# Improving an Antibody Fv Against a DUF1330 Domain-Containing Protein, One Variant at a Time

The target is a DUF1330 domain-containing protein from Pseudomonadota, and the binder is an antibody Fv made of a heavy chain (VH) and a light chain (VL).

Target sequence: MENLLQPTGDQVRAFRNRQSGEPIAMLNLLKFKSHATYEDGRDSSLSGREAYALYAKNFREIMEPEGVTILYSGDVRGLLIGHGDDLWDAVALIRYPNTQVMLDMLRNEAYQAAQHHRAAGLEGQLLVECGEGFGF

Starting design: VH: QVKLVESGGGVVQPGRSLRLSCEASGFTLMYFDMHWVRQAPGKGLEWVAVIAVEEDKKYYADSVKGRFTISRDNSKNTVFMQMDSLRAEDTAVYYCHRMRDQKGKLYDYWGQGTLVTVSS VL: DIQMTQSPSTLSASVGDRVTITCRASQSIDDDLAWYQQKAGKAPKLLIYKASNLESGVPSRFSGSGSETDFTLTISSLQPDDVATYYCQQYYSSLLTFGQGTKVEIK

Computed backbone of the complex, before any changes:
């Protein structure tokens, strides 16, 4: 599995094509840089996690009024079952009322203005689309 | 801050090619329509091309259709314009331009421009 | 394509004069019209969007009006700093188009 910062065009197209009008849950598997590195070259004393937190605060301010809910967020502590040597640092599970709300977020000017904090703090992630409801 | 920086301009003979680049910072390029706009010396602004968000659809002004190709590399946050079969009338400053209406507010950004001179 | 016809091409006026520039679209563009100011050697600067909304930081002597096909930029009292070329642009379509420009000069 490869952690990246942005989707490909094909992934966005598939995401758009799967939309049904129903809510979706987005599982974020996050890997932080040890130290924040900003695109504009600014000096920063922030850790990667701290820079990401600035982005996350902005995300909540913009998107909670649009009906977006943080279902869960927390630190990864380790594996209980399975094998792996490159775990993520944190998990966030975010519910969107529908796919279009998330697509609109990606093109939102205020959201984009905060993206430099995300890029500064995040080494990479998986972002997994889940349907609404309880799968079992 | 949103910033657009063009490069790749220069002096070339008619019939030759150039490739312009526009490096974006302060936003994720793949989520926005991106435009090229040119201005010949002493003349007005002329829209040249757009690469749209939807399926990277590309549209061109009639004056450049078939000769110019807009493209983008989202991994480099960069828009390109390949200019083939250049003519003297293509001499202009070429601007990279991002424009979007969000709930009635227009977000409008321009690069500094890069000069292309087509002369024998 | 949507054609934008701008007039006059050149306008010469005295400091303090009221200046009016017109722009006509070949089809209705609702109010999706922007006005730009461009000074020599610079990229265009947004003045007005949605036909009548003043961009932040633009002096209040600038105003815009119109809808559908006929649009007007007005400078209520021309100042030396307003010497520039002005362009209208429609953004109703992704195939953006500009007026030919109006060069404003002081007599």
């Amino acid at each position: 599995m490869e952690n990246l910062l942005q989707p490909t065009g094909d992934q966005v197209r598939a995401f758009r094509n799967r939309q049904s009008g129903e809510p979706i849950a987005m599982l974020n598997l996050l890997k932080f840089k040890s130290h924040a590195t900003y695109e504009d070259g600014r000096d920063s004393s922030l850790s990667g996690r701290e820079a990401y937190a600035l982005y996350a605060k902005n995300f909540r301010e913009i998107m909670e009024p649009e009906g977006v809910t943080i279902l869960y967020s927390g630190d990864v502590r380790g594996l209980l079952i399975g094998h792996g040597d490159d775990l993520w640092d944190a998990v966030a599970l975010i519910r969107y009322p529908n796919t279009q709300v998330m697509l609109d977020m990606l093109r939102n000017e205020a959201y984009q203005a905060a993206q430099h904090h995300r890029a500064a703090g995040l080494e990479g992630q998986l972002l997994v689309e889940c349907g609404e409801g309880f799968g079992f | 801050q949103v910033k657009l920086v063009e490069s790749g301009g220069g002096v070339v003979q008619p019939g030759r090619s150039l490739r312009l680049s526009c490096e974006a910072s302060g936003f994720t390029l793949m989520y926005f329509d991106m435009h090229w706009v040119r201005q010949a010396p002493g003349k007005g602004l002329e829209w040249v091309a757009v690469i749209a968000v939807e399926e990277d659809k590309k549209y061109y002004a009639d004056s450049v259709k078939g000769r110019f190709t807009i493209s983008r590399d989202n991994s480099k946050n960069t828009v390109f314009m390949q200019m083939d079969s250049l003519r003297a009338e293509d001499t202009a400053v070429y601007y990279c331009h991002r424009m979007r209406d969000q709930k009635g507010k227009l977000y409008d950004y321009w690069g500094q421009g890069t000069l292309v001179t087509v002369s024998s | 394509d949507i054609q934008m016809t701008q007039s006059p091409s050149t306008l010469s006026a005295s400091v303090g004069d009221r200046v009016t520039i017109t722009c006509r679209a070949s089809q209705s563009i609702d109010d999706d019209l922007a006005w730009y100011q461009q000074k020599a050697g610079k990229a265009p600067k947004l003045l007005i969007y949605k036909a009548s909304n003043l961009e932040s930081g633009v002096p209040s002597r600038f105003s815009g009006s119109g809808s559908e096909t006929d649009f007007t930029l007005t400078i209520s009292s021309l100042q030396p700093d307003d010497v520039a070329t002005y362009y209208c642009q429609q953004y109703y379509s992704s195939l953006l188009t500009f007026g030919q420009g109006t060069k404003v000069e002081i007599k």

Every structure and every outcome described here comes from computation; nothing has been measured at the bench. Residues are numbered sequentially along each chain, not by an antibody numbering scheme.

In the starting model, the steady contacts all come from VH. CDR-H1 lies along the target's Gln6, Pro7, Leu106, Arg107 and Gln112: VH Thr28 hydrogen-bonds to Gln112, VH Met30 covers Pro7, VH Tyr31 sits against Leu106, and VH Phe32 rests on Arg107 and Gln112. CDR-H3 reaches a more charged patch. There, VH Arg98 forms a salt bridge with target Glu109, VH Lys103 pairs with target Glu66, and VH Tyr107 lies against Glu109. VH Arg100 bonds to the backbone of target Arg107, although the two like charges sit close together. This design is the first current lead, and each variant below is compared with the lead of its moment.

## 1. VH M30I/Q102F with VL Y91S

This variant changes three positions. In the lead, VH Met30 in CDR-H1 covers target Pro7. VH Gln102 in CDR-H3 lies against Asn108 and Glu109 and hydrogen-bonds to the backbone of Glu109. VL Tyr91, in CDR-L3, has no steady contact with the target.

The combination is predicted to be strongly damaging, and the lead stays as it is. The model finds no reliable placement for the new side chains, so no new contacts can be read. One likely factor is that phenylalanine cannot make the polar side-chain bond that Gln102 offered, but the three mutations cannot be separated.

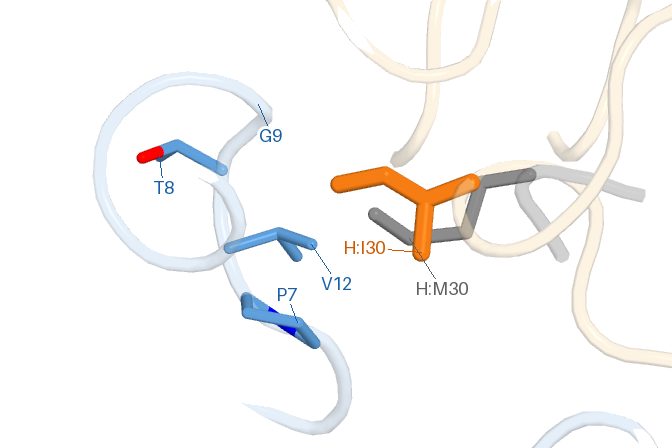
Close-up of VH M30I near target Pro7, Thr8, Gly9 and Val12, with the old side chain in gray, the new one in orange and target residues in blue. Dashes in these pictures mark polar contacts in a single prediction; the text follows the consensus of the predictions, so the two can differ.

## 2. VH Q102N

Here position 102 is tested alone. Gln102 touches target Asn108 and Glu109 and bonds to the backbone of Glu109; asparagine has the same amide group on a shorter side chain.

The mutation is predicted to be damaging, and the lead is unchanged. Asn102 only grazes Glu109, and the contact with Asn108 is gone. Since the chemistry is the same, the shorter reach is the probable reason.

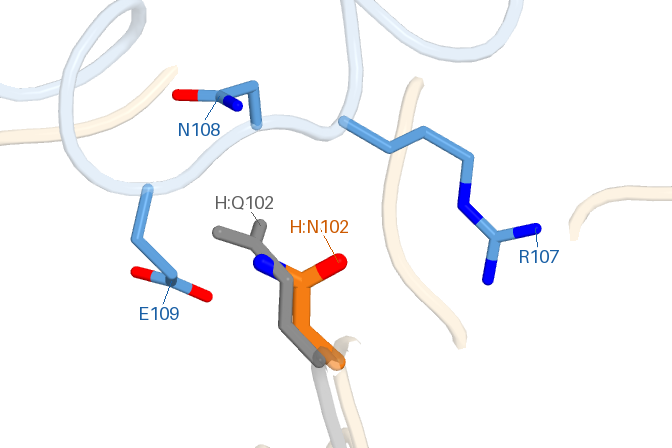
Close-up of VH Q102N with target Arg107, Asn108 and Glu109.

## 3. VH Y31D/Y109F

VH Tyr31 in CDR-H1 rests on target Leu106, and its backbone hydrogen-bonds to Arg107. VH Tyr109, near the end of CDR-H3, has only a marginal contact with Glu109. The variant makes the first acidic and removes the hydroxyl from the second.

Together they are predicted to be strongly damaging, so the lead is kept. No dependable pose emerges. Aspartate is a poor replacement for an aromatic ring against a leucine, which may explain much of the loss, though Y109F was not tested separately.

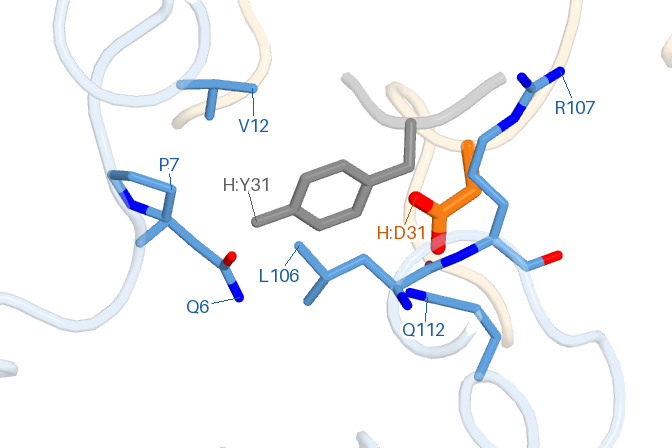
Close-up of VH Y31D, laid onto the earlier design's pose, with target Gln6, Pro7, Val12, Leu106, Arg107 and Gln112.

## 4. VH E54Y

VH Glu54 belongs to CDR-H2 and makes no steady contact in the lead. This variant replaces its acidic side chain with a large aromatic one.

The mutation is predicted to be advantageous, and E54Y becomes the current lead. Tyr54 now lies against target Val12 and Arg16, and neighboring VH Val53 gains a contact with Arg107. The aromatic ring probably helps by covering a surface that the glutamate left unused.

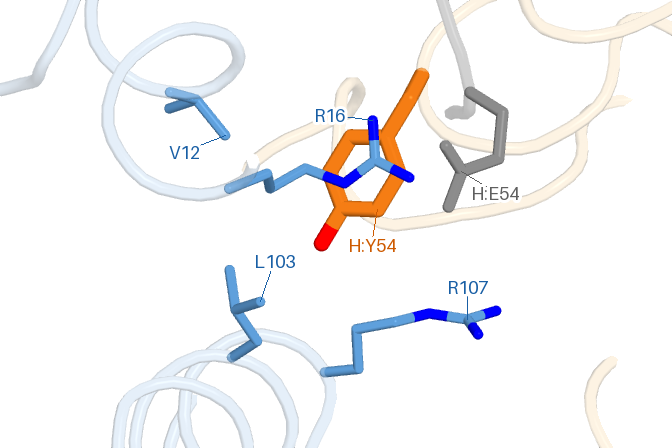
Close-up of VH E54Y with target Val12, Arg16, Leu103 and Arg107.

## 5. VH Y107H

With Tyr54 in place, attention moves to VH Tyr107 in CDR-H3, which lies against target Glu109. Histidine keeps a ring, but a smaller and more polar one.

This single mutation is predicted to be strongly damaging, and the lead does not change. His107 still touches Glu109, so the local contact does not account for the result. Elsewhere, VH Arg100 loses its bond to the backbone of Arg107 and VH Val53 leaves Arg107, while VH Phe27 and Tyr31 pick up contacts with Gln112, Gln6 and Pro7. The binder seems to have resettled, but why that costs so much is unclear.

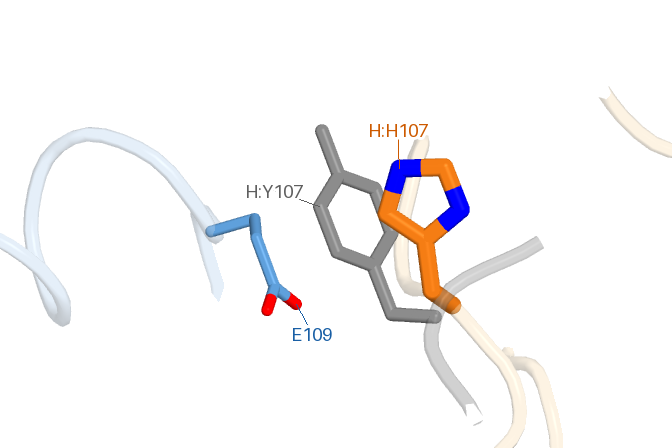
Close-up of VH Y107H with target Glu109.

## 6. VH Y54W/Q102Y

Two contact positions change together. VH Tyr54 covers target Val12 and Arg16; VH Gln102 touches Asn108 and Glu109 and bonds to the Glu109 backbone. Tryptophan enlarges the first side chain, and tyrosine makes the second aromatic.

The pair is predicted to be advantageous and is carried forward as the current lead. Trp54 keeps both earlier contacts and adds Leu103 and Arg107. Tyr102 hydrogen-bonds to Asn108 while still resting on Asn108 and Glu109, and VH Arg100 now forms a salt bridge with Glu109. Broader aromatic cover at position 54 is a plausible contributor, but the pair does not show which mutation matters more.

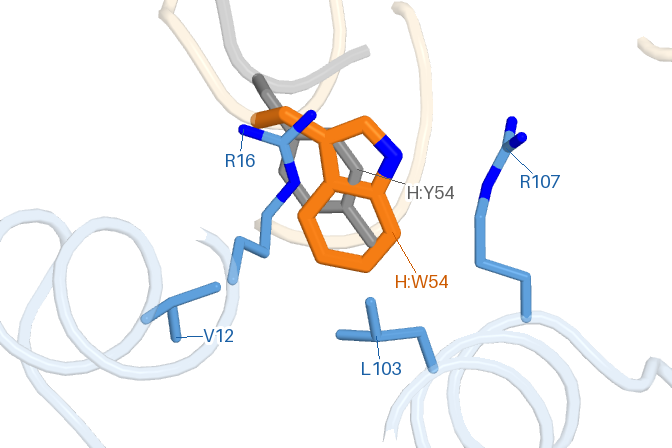
Close-up of VH Y54W with target Val12, Arg16, Leu103 and Arg107.

## 7. VH M30G/R100D

VH Met30 now covers both Pro7 and Val12 of the target. VH Arg100 bonds to the backbone of Arg107, lies close to that like-charged residue, and pairs with Glu109. The variant strips the side chain from position 30 and reverses the charge at position 100.

The outcome is predicted to be strongly damaging; the lead stays. The new residues have no trustworthy placement. Putting an aspartate where an arginine had paired with Glu109 likely introduces repulsion, although the loss of Met30 may matter as well.

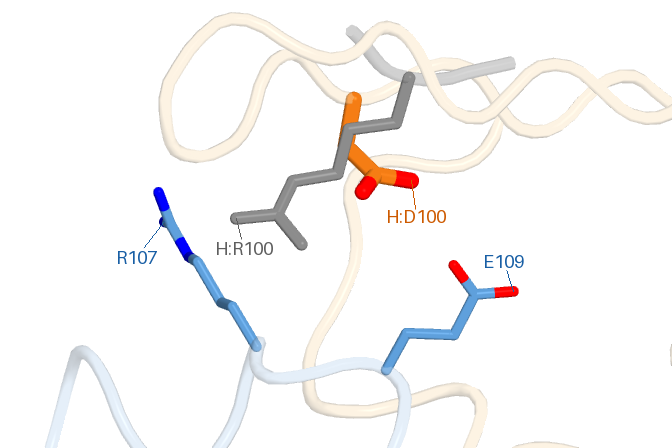
Close-up of VH R100D with target Arg107 and Glu109.

## 8. VH Y31F/Y102W

VH Tyr31 rests on target Leu106, with its backbone bonded to Arg107. VH Tyr102 bonds to Asn108 and lies against Asn108 and Glu109. The variant removes a hydroxyl at 31 and installs a bulkier ring at 102.

The two mutations are predicted to be strongly damaging together, leaving the lead in place. Phe31 keeps its old contacts and adds Pro7, whereas Trp102 has no steady contact, and VH Arg100 loses its salt bridge with Glu109. The visible losses therefore cluster in CDR-H3, where tryptophan may be too bulky, but Y31F is not cleared by this test.

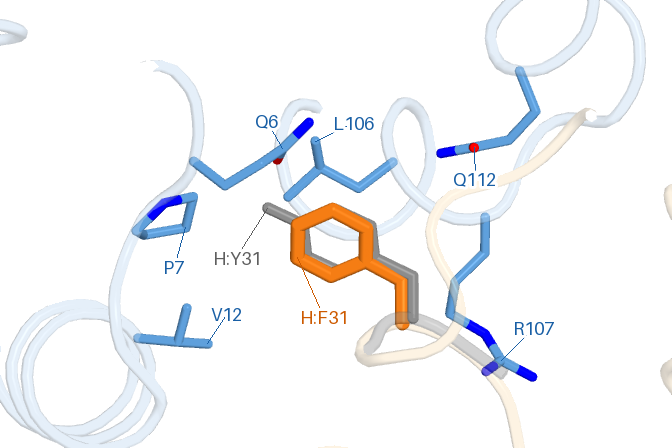
Close-up of VH Y31F with target Gln6, Pro7, Val12, Leu106, Arg107 and Gln112.

## 9. VH T28V

VH Thr28, in CDR-H1, touches target Gln6 and hydrogen-bonds to Gln112 through both its side chain and its backbone. Valine has a similar size but no hydroxyl.

The mutation is predicted to be tolerated, with essentially no change, and the lead is retained. Val28 keeps the backbone bond and touches Gln6, Gln112 and Gln115. The added nonpolar contact may offset the missing side-chain bond.

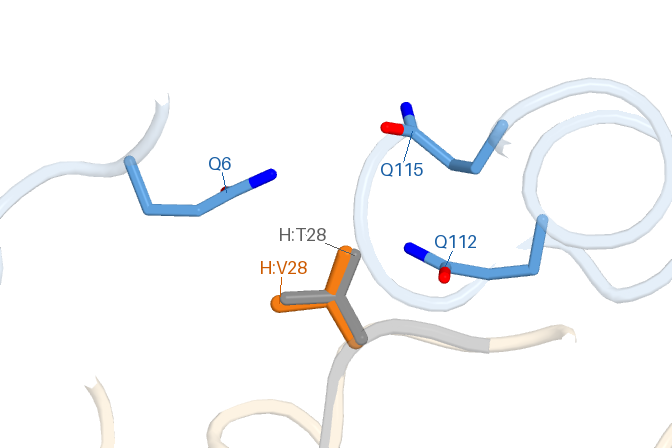
Close-up of VH T28V with target Gln6, Gln112 and Gln115.

## 10. VH M30L/E55Q/Y107N

Three contact residues change at once. VH Met30 covers target Pro7 and Val12, VH Glu55 in CDR-H2 forms a salt bridge with Arg16, and VH Tyr107 lies against Glu109.

The combination is predicted to be strongly damaging, so the lead is not replaced. No new contacts can be read with any assurance. Glutamine lacks the charge needed to pair with Arg16, and asparagine lacks the ring of Tyr107; either loss could contribute, and the test does not divide the blame.

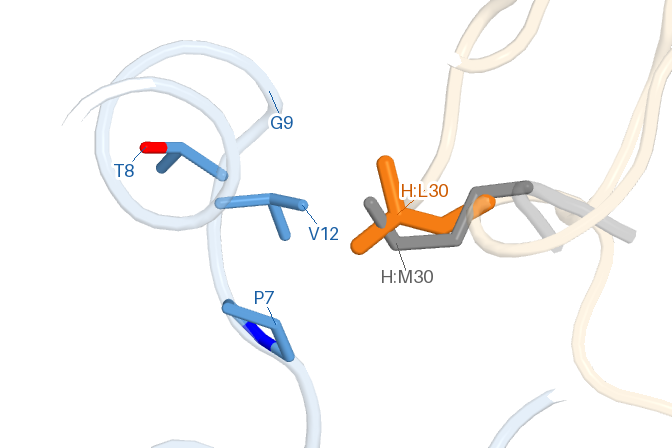
Close-up of VH M30L with target Pro7, Thr8, Gly9 and Val12.

## 11. VH A52E/R100N/Y102Q

VH Ala52 in CDR-H2 makes no steady contact. VH Arg100 bonds to the backbone of Arg107 and pairs with Glu109, yet sits near the like charge of Arg107. VH Tyr102 bonds to Asn108 and touches Glu109. The variant adds an acid at 52, makes 100 neutral, and returns 102 to its starting glutamine.

The set is predicted to be advantageous and becomes the current lead. Asn100 keeps the bond to the Arg107 backbone and adds one to Glu109. Gln102 touches Asn108 and again bonds to the Glu109 backbone. Glu52 still has no steady contact. Relief of the like-charge crowding at Arg107 is a reasonable explanation, but the benefit belongs to the set.

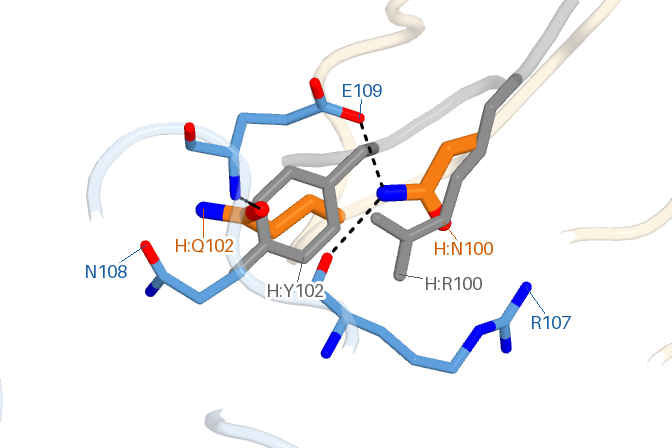
Close-up of VH Y102Q and R100N with target Arg107, Asn108 and Glu109.

## 12. VH W54D

VH Trp54 covers target Val12, Arg16, Leu103 and Arg107, and its backbone bonds to Arg13. Aspartate is small and acidic, in a neighborhood that contains several arginines.

The mutation is predicted to be damaging, and the lead holds. Asp54 makes no steady contact; VH Met30 also loses Val12, and VH Glu55 loses its salt bridge with Arg16. The nearby positive charges apparently do not make up for the lost aromatic surface.

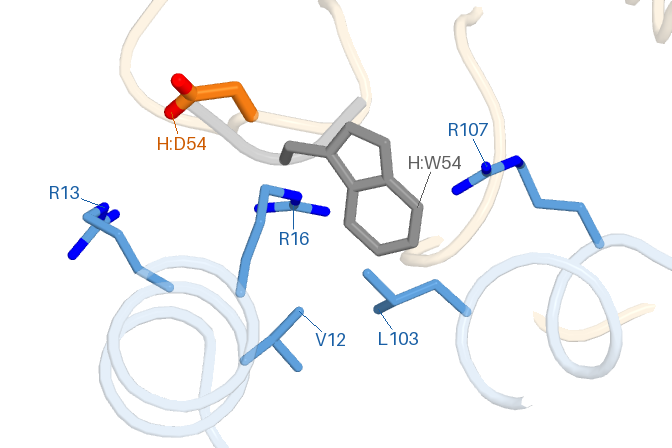
Close-up of VH W54D with target Val12, Arg13, Arg16, Leu103 and Arg107.

## 13. VH F32Y/N100G

VH Phe32 rests on target Arg107 and Gln112, while VH Asn100 bonds to the Arg107 backbone and to Glu109. The variant adds a hydroxyl at 32 and removes the side chain at 100.

Together the mutations are predicted to be strongly damaging, and the lead remains. The model gives no reliable interface. Glycine cannot supply the side-chain bonds of Asn100, which is a likely part of the problem; the share due to F32Y is unknown.

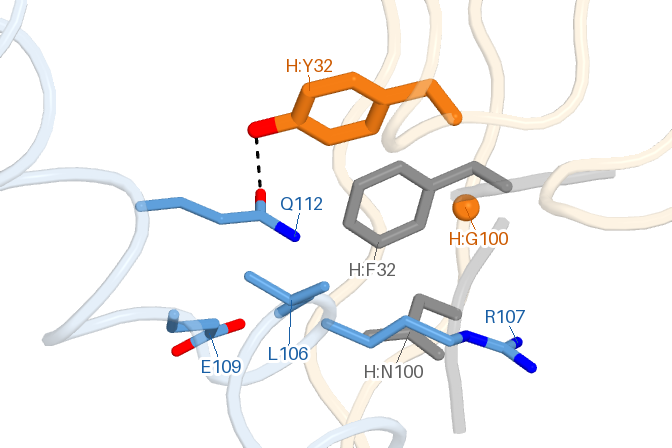
Close-up of VH F32Y and N100G with target Leu106, Arg107, Glu109 and Gln112.

## 14. VH F32Y/Y107R

F32Y appears again, now beside a change at VH Tyr107, which lies against target Glu109. Arginine would bring a positive charge toward that acid.

This pair, too, is predicted to be strongly damaging, and the lead is kept. With no dependable placement, the contacts do not explain the result. An opposite charge near Glu109 is evidently not enough to rescue this combination.

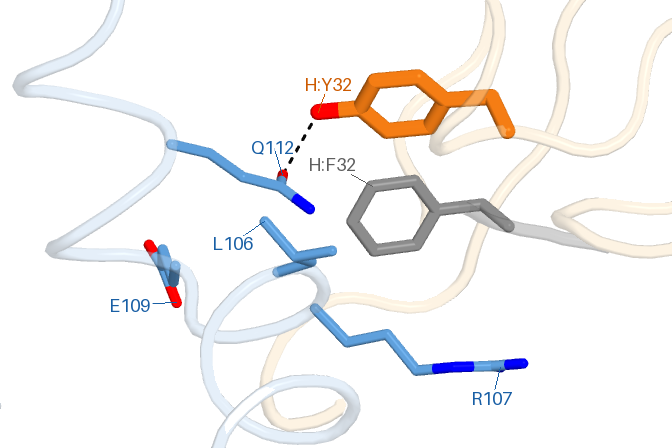
Close-up of VH F32Y with target Leu106, Arg107, Glu109 and Gln112.

## 15. VH W54E

This variant restores the starting residue at position 54 within the current lead. Trp54 touches Val12, Arg16, Leu103 and Arg107 of the target, and its backbone bonds to Arg13.

The mutation is predicted to be damaging, so Trp54 stays. Glu54 only skims Arg16. VH Met30 loses Val12, and VH Glu55 loses both Arg13 and its salt bridge with Arg16, while VH Tyr31 gains Pro7. As with aspartate, an acidic side chain seems a poor substitute for the broad aromatic one.

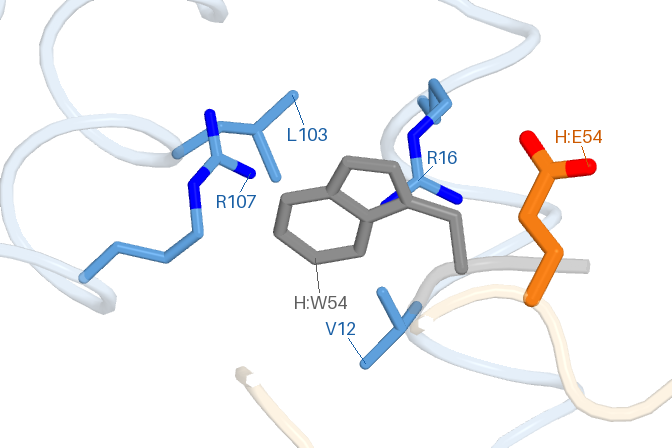
Close-up of VH W54E with target Val12, Arg16, Leu103 and Arg107.

## The best design

The overall best is the lead from variant 11, which differs from the start by A52E, E54W and R100N in VH. It is predicted to be far better than the starting design.

Final design: VH: QVKLVESGGGVVQPGRSLRLSCEASGFTLMYFDMHWVRQAPGKGLEWVAVIEVWEDKKYYADSVKGRFTISRDNSKNTVFMQMDSLRAEDTAVYYCHRMNDQKGKLYDYWGQGTLVTVSS VL: DIQMTQSPSTLSASVGDRVTITCRASQSIDDDLAWYQQKAGKAPKLLIYKASNLESGVPSRFSGSGSETDFTLTISSLQPDDVATYYCQQYYSSLLTFGQGTKVEIK

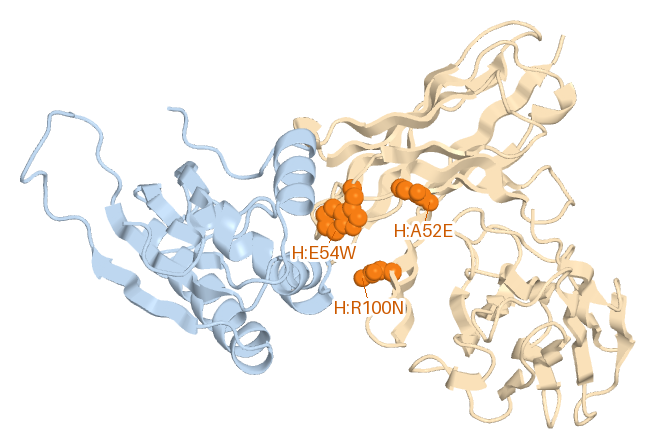
The whole final complex, with the target in pale blue, the binder in pale orange, and the side chains that differ from the start as orange spheres.

## What this target wants from a binder

The predictions most clearly favor a large aromatic side chain at VH position 54, over the target's Val12, Arg16, Leu103 and Arg107. Tyrosine improves on glutamate there, and replacing tryptophan with either acid is damaging. Whether tryptophan beats tyrosine is less certain, because that change came with another.

In CDR-H3, position 102 favors a side chain that can reach Asn108 and Glu109: glutamine does, while asparagine falls short. Tyrosine also appears in an improved design, but phenylalanine and tryptophan appear only in damaging combinations. At position 100, a neutral, hydrogen-bonding asparagine fits between Arg107 and Glu109; aspartate and glycine are best avoided, with the caution that each was tested alongside another change. Tyr107 should stay, since histidine alone is strongly damaging.

In CDR-H1, keeping Met30, Tyr31 and Phe32 is the safer course, though none was changed in isolation. Position 28 has more freedom, accepting threonine or valine. Glu55, Arg98 and Lys103 supply charges that match Arg16, Glu109 and Glu66. They are sensible to preserve, although Glu55 was changed only in combination and the other two were never varied.